Student: The target is a DUF4890 domain-containing protein from Alistipes, possibly just one domain of it. The site is a mostly helical surface rich in methionine, glutamine and arginine.

Target sequence: MAGTSAFAQQTEAPRTKAKQRPTPEQMAQRMSDRMAQRYELTDAQKQQVYDLSLQQVQSMQEHRRQMVAERKAADEKMKGILTEKQYKQWKEDQAKMMRTAKHDRGAKHAGKHHGDKK

Starting 69-residue minibinder: MLSDFERRYLRRFMRFIGDFFDQARERLPGFPPEIQRAIAANFFDDFDDEFDFARRLLARAARARRRRA

Structure prediction before any mutation:
Amino acid sequence: MAGTSAFAQQTEAPRTKAKQRPTPEQMAQRMSDRMAQRYELTDAQKQQVYDLSLQQVQSMQEHRRQMVAERKAADEKMKGILTEKQYKQWKEDQAKMMRTAKHDRGAKHAGKHHGDKK
Amino acid sequence: MLSDFERRYLRRFMRFIGDFFDQARERLPGFPPEIQRAIAANFFDDFDDEFDFARRLLARAARARRRRA
């Protein structure tokens, strides 16, 4: 039980060097600072943006970690089921999917039957 | 067709996006939608791969539905 409150604000002490990726708090600070300047937010509005940004950054980083783990588990399972040739083809199809999304970034999508909504 | 993994990925991602906007409505009641979209755009800078992958899955799902409709 420490009388100093220097560590009370941190849930986990970072073990990495300062050149690592920004922490979720640093990202949320940067996002809220940019939004406050661009839209002339009050201090209360800036705090609300910070709180939302921090929560969403933490959520997305956790989601990223889980998806990486699930993808690795799925790859290992497919490697055990498929022959080596089939597995290589399956891996290529996964990679092509990611490339197609990059190309589709500039595509115009003015379809009227998209989702049956006007 | 999407695999089971791809369906789970997309479902979680769509829930995450919905959660983001639900929390924005709850926490930022006076903010116009442009500000909410700008916050999401800042996420695109740091999580571009996840957003691109989900966009691909959505496009595949939409194509499959159009062929069956």

Tutor: Every structure and binding outcome here comes from computation rather than measurement. The starting design has no reliably predicted placement on the target. Each variant makes swaps in the template, meaning the best binder so far.

Student: Are Phe16Ile and Phe31Leu bad news for binding?

Tutor: No, good news: predicted binding rises, and this becomes the template. The binder now has a defined placement. Ile16, in its first helix, rests against target Ser59, Met60 and His63, while Leu31, in the following loop, meets target Leu41. Smaller aliphatic side chains may fit better than rings, though the credit can't be divided.

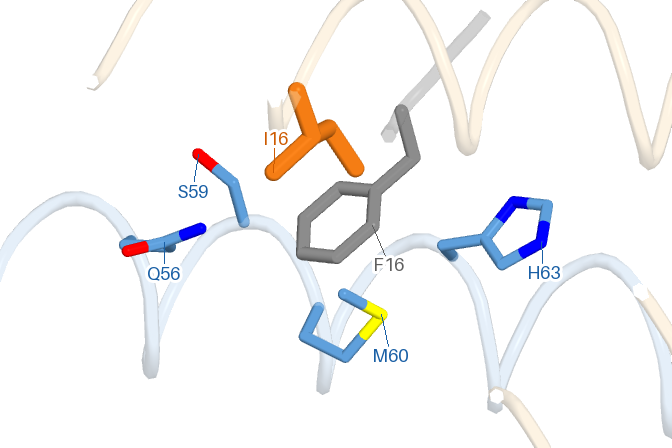
Phe16Ile is shown beside target Ser59, Met60 and His63, with the old side chain gray, the new one orange and target residues blue. In every panel, a dashed line is a polar contact in that particular model; the text follows the consensus of the predictions, so the two can differ.

Student: Is Ile16Phe with Ile17Leu and Glu34Arg a neutral change?

Tutor: No, it's predicted to be detrimental, and the placement becomes uncertain. In the template, Ile17 only grazes target Gln56 and Met60, and Glu34 grazes target Tyr39. Ile16 is more involved, so restoring its ring is the likeliest cause.

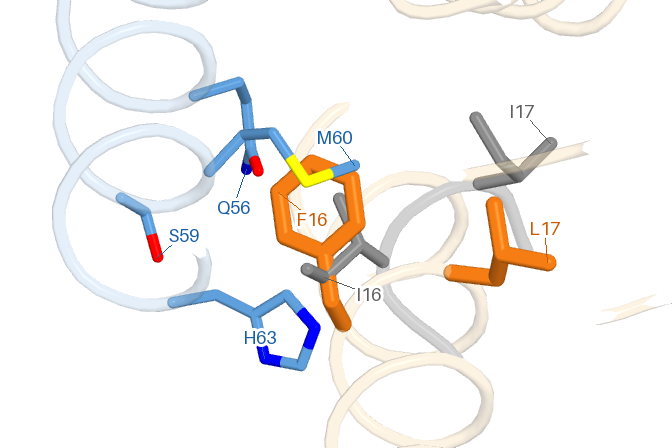
Ile16Phe and Ile17Leu appear with target Gln56, Ser59, Met60 and His63.

Student: Suppose someone swaps in Phe5Asn, Phe47Lys, Asp49Tyr and Arg67Tyr. Is that an upgrade?

Tutor: No, a large predicted downgrade, with no dependable placement. The template's Phe5 lies against target Met67, Glu70 and Arg71, and its loop residue Phe47 against target Val57, Met60 and Gln61. Polar replacements probably give up that nonpolar packing. Binder positions 49 and 67 have little or no contact to lose.

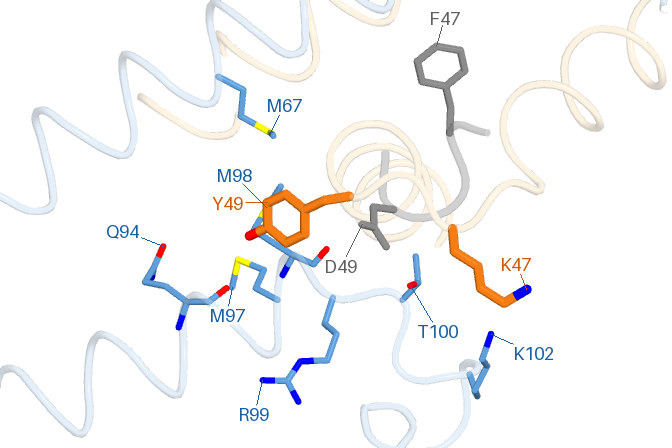
Phe47Lys and Asp49Tyr are laid onto the template's pose, with target Met67, Gln94, Met97 and Met98 among the residues drawn.

Student: Is Arg12Gly predicted to improve on the template?

Tutor: Yes, an improvement, and it's kept. Arg12, in the first helix, leans on target His63 and hydrogen-bonds to target Gln66, whereas glycine only brushes His63. However, binder Tyr9 gains a backbone hydrogen bond to His63, and binder Leu31 and Asp46 reach target Gln45 and Met31, respectively. Glycine usually destabilizes helices, but removing a long side chain may let this one settle better.

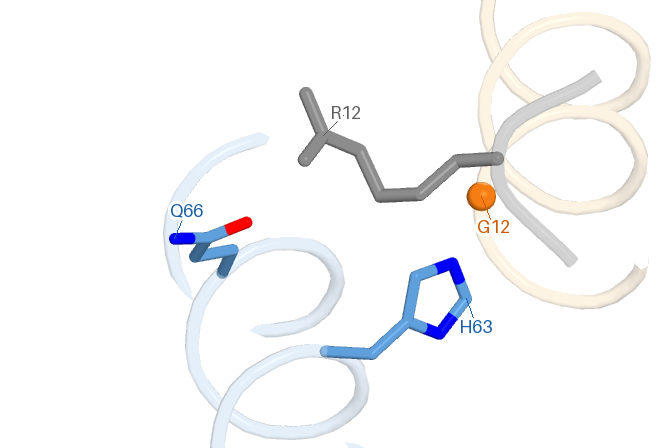
Arg12Gly is shown with target His63 and Gln66.

Student: Do Phe13Tyr, Ala24Ile and Arg60Lys spell trouble for binding?

Tutor: No, the predicted news is neutral, so the template stays. Tyr13 keeps target Met60 and adds His63, while the other swapped positions remain marginal. The binder shifts, gaining contact with target Gln45, Gln48 and Leu52, but its Ile39 leaves target Val49 and its Asp46 loses a salt bridge to target Arg30. These changes may cancel.

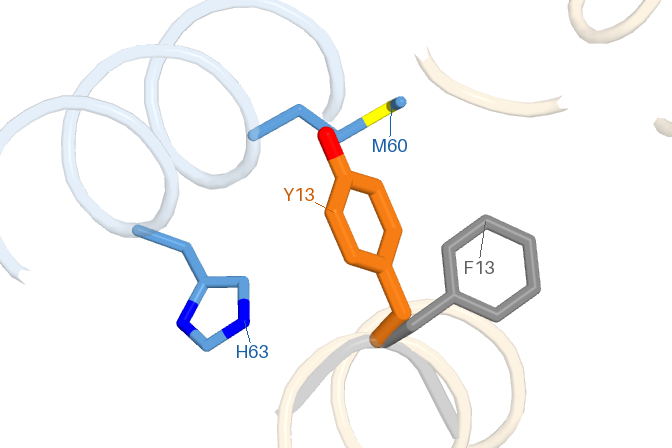
Phe13Tyr appears beside target Met60 and His63.

Student: Are Phe20Ile and Glu50Lys neutral as far as binding goes?

Tutor: No, they're predicted to be highly detrimental, leaving no clear placement. The template's Phe20 covers target Leu52 and Gln56, and its Glu50, in the third helix, touches target Met60 and forms a salt bridge with Arg64. Lysine would put like charges together, and isoleucine offers less surface than a ring. Either could be responsible.

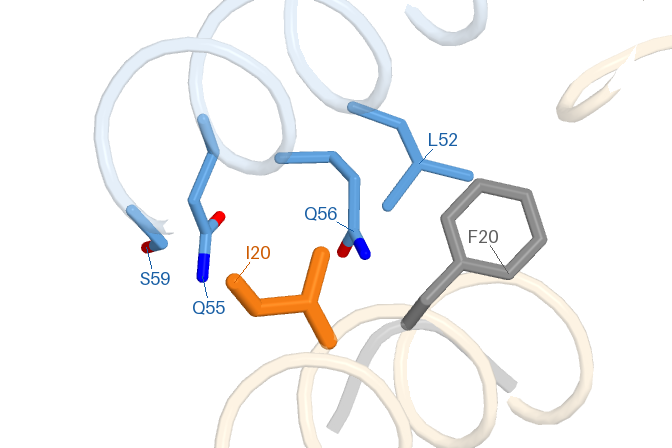
Phe20Ile is laid onto the template's pose near target Leu52, Gln55, Gln56 and Ser59.

Student: Would Asp4Ser, Phe5Met, Ala24Met and Glu50Gln be an upgrade?

Tutor: No, a predicted downgrade, with a shifted pose. Met5 keeps target Glu70 and Arg71 but misses Met67. Gln50 still touches target Arg64, without the salt bridge or the Met60 contact. Binder positions 4 and 24 stay peripheral, so losing the ring and the charge at 50 seems the better explanation.

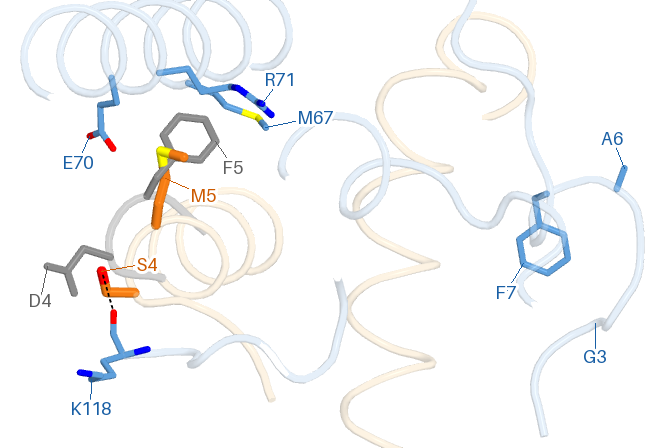
Phe5Met and Asp4Ser are drawn with target residues including Met67, Glu70 and Arg71.

Student: Is the Phe13His and Ile16Ser variant expected to beat the template?

Tutor: No, it's a big predicted step backward, and the binder has no settled position. Its Phe13 and Ile16 both press on target Met60 in the template. More polar replacements probably cover that greasy methionine poorly.

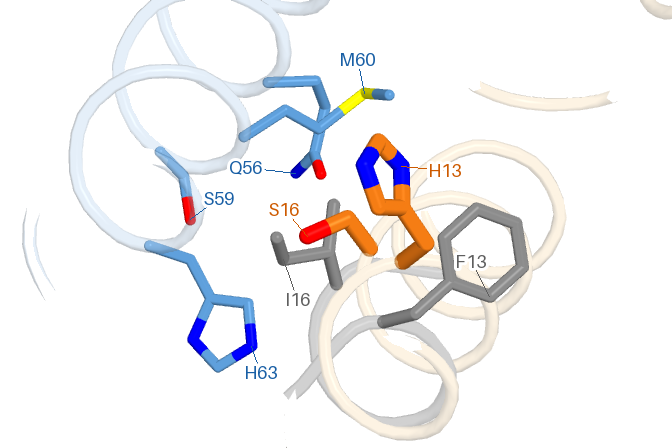
Ile16Ser and Phe13His appear with target Gln56, Ser59, Met60 and His63.

Student: Are Ala24Ile and Phe43Leu bad news?

Tutor: No, predicted binding rises, and both join the template. Leu43, in the second helix, keeps target Met31 and Gln56 but drops Val57, while Ile24 still only skims target Leu52. Binder Arg27 and Leu28 gain target Leu52 and Gln45, respectively, and binder Asn42 replaces Asp46 against target Met31. Since Ala24Ile also appears in a neutral variant, the smaller Leu43 may be what lets its neighbors settle.

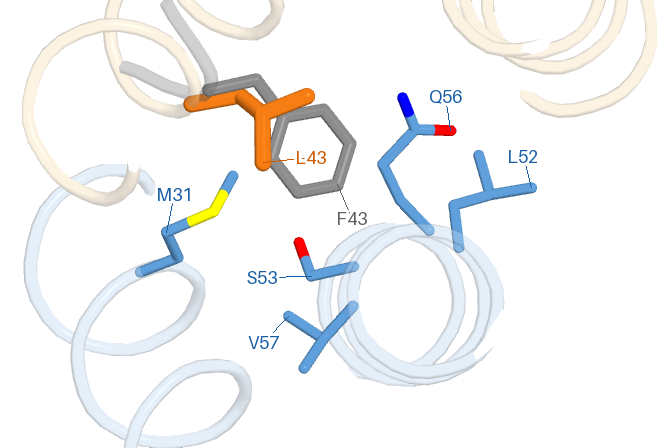
Phe43Leu is shown among target Met31, Leu52, Ser53, Gln56 and Val57.

Student: Is combining Phe5Tyr, Phe13Tyr and Ile35Val neutral?

Tutor: No, it's computed to be beneficial, and all are carried forward. Tyr5 keeps a ring against target Met67, hydrogen-bonds to that residue's backbone and reaches Arg71. Tyr13 and Val35 retain their target partners, Met60 and Tyr39, and binder Phe47 gains target Arg64. The hydroxyl of Tyr5 is a plausible contributor, though it isn't tested alone.

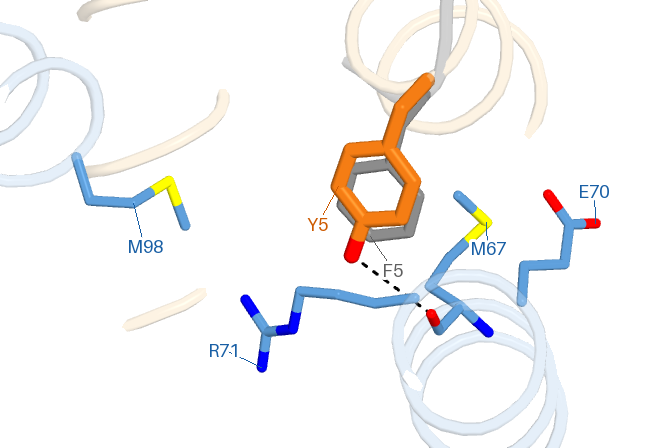
Phe5Tyr appears with target Met67, Glu70, Arg71 and Met98.

Student: Suppose Tyr9Ile and Ile16Gln go in. Is that an upgrade?

Tutor: No, a severe predicted downgrade, with no trustworthy placement. The template's Tyr9 lies against target His63 and Met67, and its Ile16 against Ser59, Met60 and His63. Both also make backbone hydrogen bonds. Removing the ring, making position 16 polar, or both may unseat the first helix.

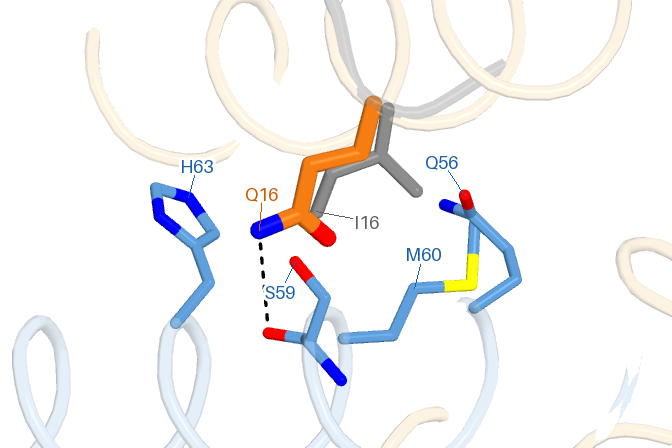
Ile16Gln is shown beside target Gln56, Ser59, Met60 and His63.

Student: Do Arg27His, Asp48Pro, Asp49Arg and Ala62Arg improve on the template?

Tutor: No, the prediction is roughly equal, so they aren't adopted. His27 keeps target Leu52 but loses Gln48, and the other swapped residues have no lasting contact. The binder shifts, gaining packing against target His63 and Met60 while losing a salt bridge to target Arg34 and contact with Ala101.

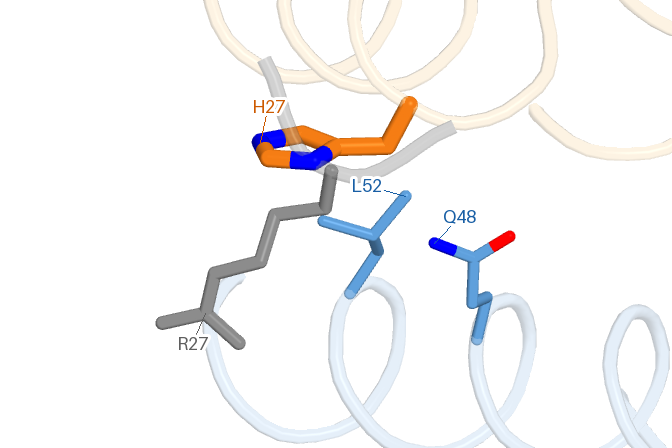
Arg27His appears with target Gln48 and Leu52.

Student: Is Asp19Glu bad news for binding?

Tutor: No, it's neutral news in the prediction, and the template stands. Asp19, in the first helix, has no consistent partner. The longer glutamate just brushes target Gln56, apparently too lightly to matter.

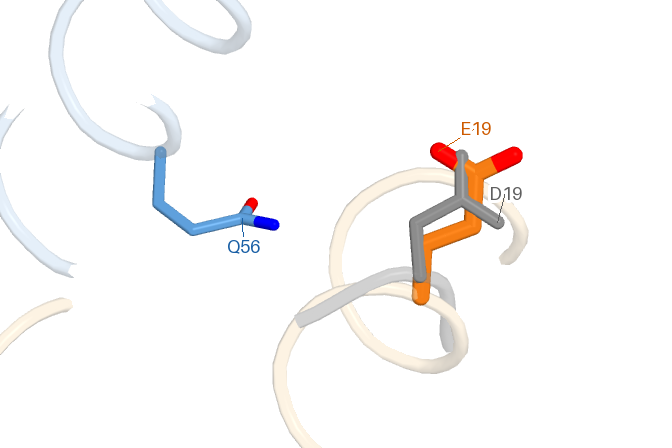
Asp19Glu is shown near target Gln56.

Student: Are Met14Leu, Arg27His, Asp46Glu and Asp48Pro neutral together?

Tutor: No, they're predicted to be beneficial, and this is the new template. Glu46, in the second helix, keeps target Met27, Met31 and the Arg30 salt bridge, and adds a bridge to Arg34. His27 again loses target Gln48, binder Arg56 loses target Ala101, and binder positions 14 and 48 stay off the interface. With Arg27His and Asp48Pro already seen in a neutral variant, glutamate's extra reach is the likeliest explanation, though Met14Leu could contribute.

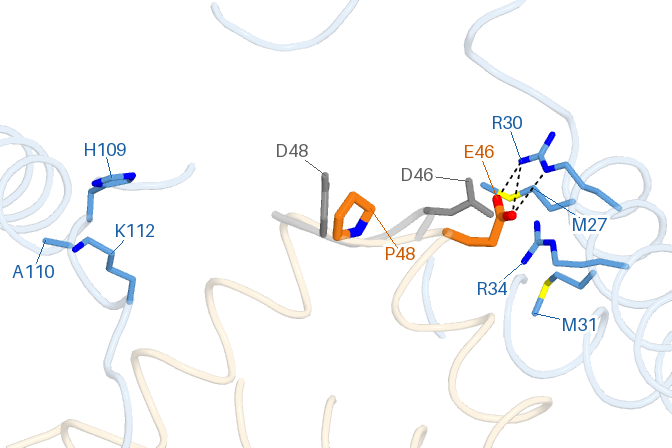
Asp46Glu and Asp48Pro are drawn with target residues including Met27, Arg30, Met31 and Arg34.

Student: Would swapping in Phe21Ala and Arg65Ala be an upgrade?

Tutor: No, more of a wash in the prediction, so neither is kept. Neither position holds the target before or after. Binder Arg56 regains target Ala101 without evident benefit.

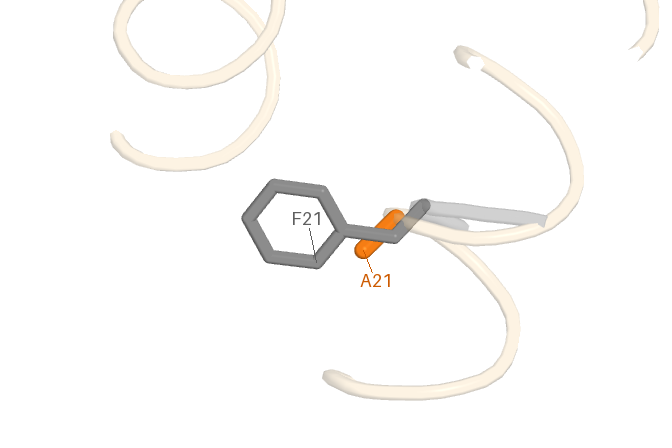
Phe21Ala is shown with no target residue close enough to draw.

Student: Is the variant with Asp19Glu, Pro29Ser, Glu34Arg and Asp49Glu an improvement?

Tutor: No, it's predicted to be roughly equal, and the template stays. Binder position 19 grazes target Gln56 either way, and the rest make no regular contact. Even the charge reversal at 34 seems tolerated here.

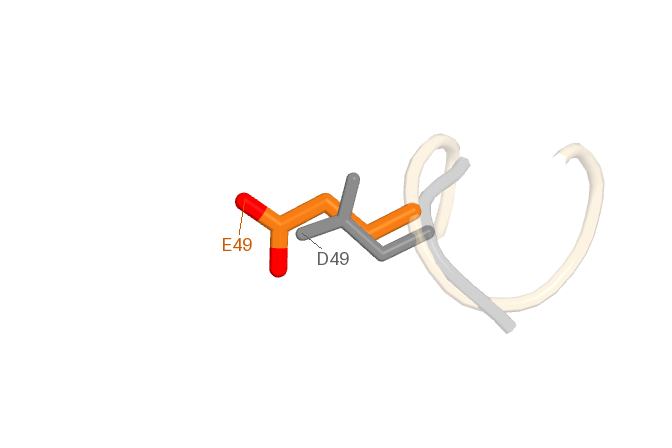
Asp49Glu appears with no target residue within drawing range.

Student: Are Leu58Ala and Arg60Lys bad news?

Tutor: No, predicted binding is about the same, and the template is unchanged. Both sit in the third helix, where neither the old nor the new side chains steadily engage the target.

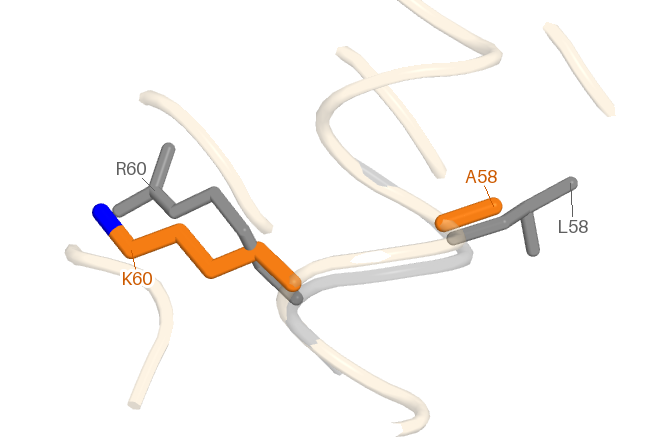
Arg60Lys and Leu58Ala are shown without any nearby target residue.

Student: Is Arg8Met with Ile39Val a neutral change?

Tutor: No, it's predicted to be strongly detrimental. Met8 touches target Met67 and Glu70 but cannot form arginine's salt bridge with Glu70. Val39 keeps target Met35 and Val49, and binder Ala38 gains Met35. Meanwhile, binder Tyr5 and Tyr13 lose hydrogen bonds, and Phe20 loses target Ser53. The salt bridge may hold the first helix in register, although the smaller valine could share the blame.

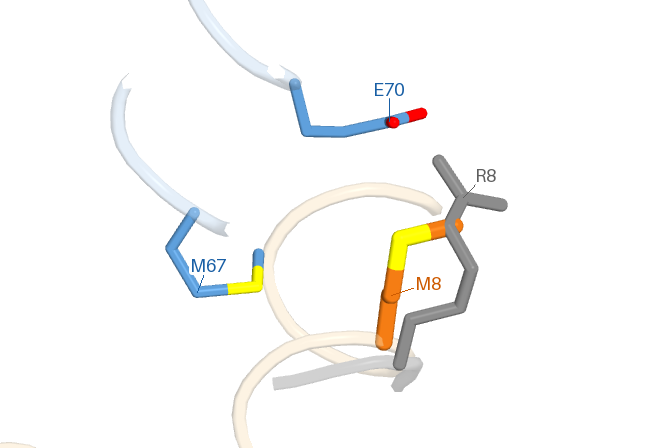
Arg8Met appears beside target Met67 and Glu70.

Student: Suppose Arg60Lys goes in alone. Is that an upgrade?

Tutor: No, a predicted wash, and it isn't kept. The positive charge is preserved, and neither side chain has a stable target partner.

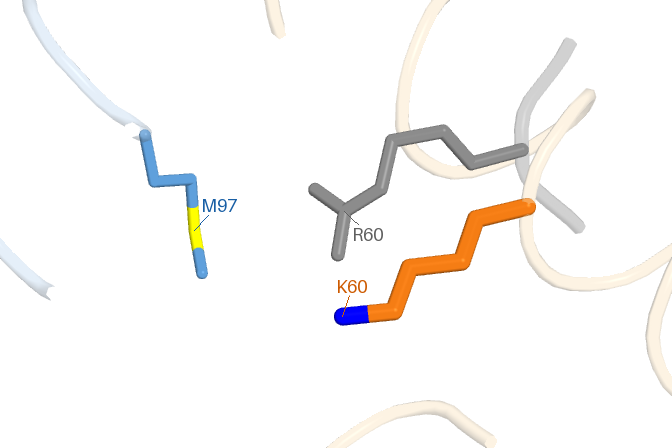
Arg60Lys is shown with target Met97.

Student: Which design comes out best overall?

Tutor: The template that carries Phe5Tyr, Arg12Gly, Phe13Tyr, Met14Leu, Phe16Ile, Ala24Ile, Arg27His, Phe31Leu, Ile35Val, Phe43Leu, Asp46Glu and Asp48Pro. It's predicted to be far better than the start, with a confidently modelled interface.

Final sequence: MLSDYERRYLRGYLRIIGDFFDQIREHLPGLPPEVQRAIAANLFDEFPDEFDFARRLLARAARARRRRA

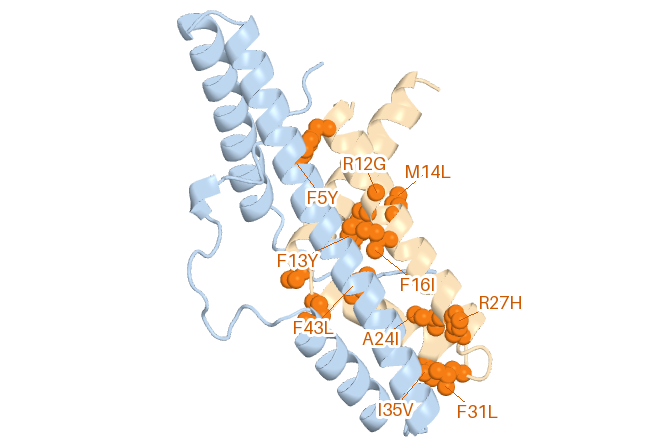
The final complex shows the target in pale blue and the binder in pale orange, with side chains that differ from the start as orange spheres.

Student: What does this target want from a binder?

Tutor: The predictions favor nonpolar packing flanked by matching charges. On the binder's first helix, that means aromatic rings at 5, 9, 13 and 20 and isoleucine at 16, covering the target from Leu52 through Met60 and His63 to Arg71, with glycine preferred over arginine at 12. Aliphatic side chains at binder positions 31, 35, 39 and 43 meet target Leu41, Tyr39, Met35 and Val57, respectively, and binder Phe47 spans target Met27, Val57 and Met60.

For charges, they favor binder Arg8 opposite target Glu70, binder Glu46 opposite target Arg30 and Arg34, and binder Glu50 opposite target Arg64.

They disfavor a ring or polar side chain at 16, replacing the rings at 5, 9, 20 and 47, histidine at 13, and losing the charge at 8 or 50, though all of this is inferred from combined swaps. Changes confined to positions away from the interface bring little predicted benefit.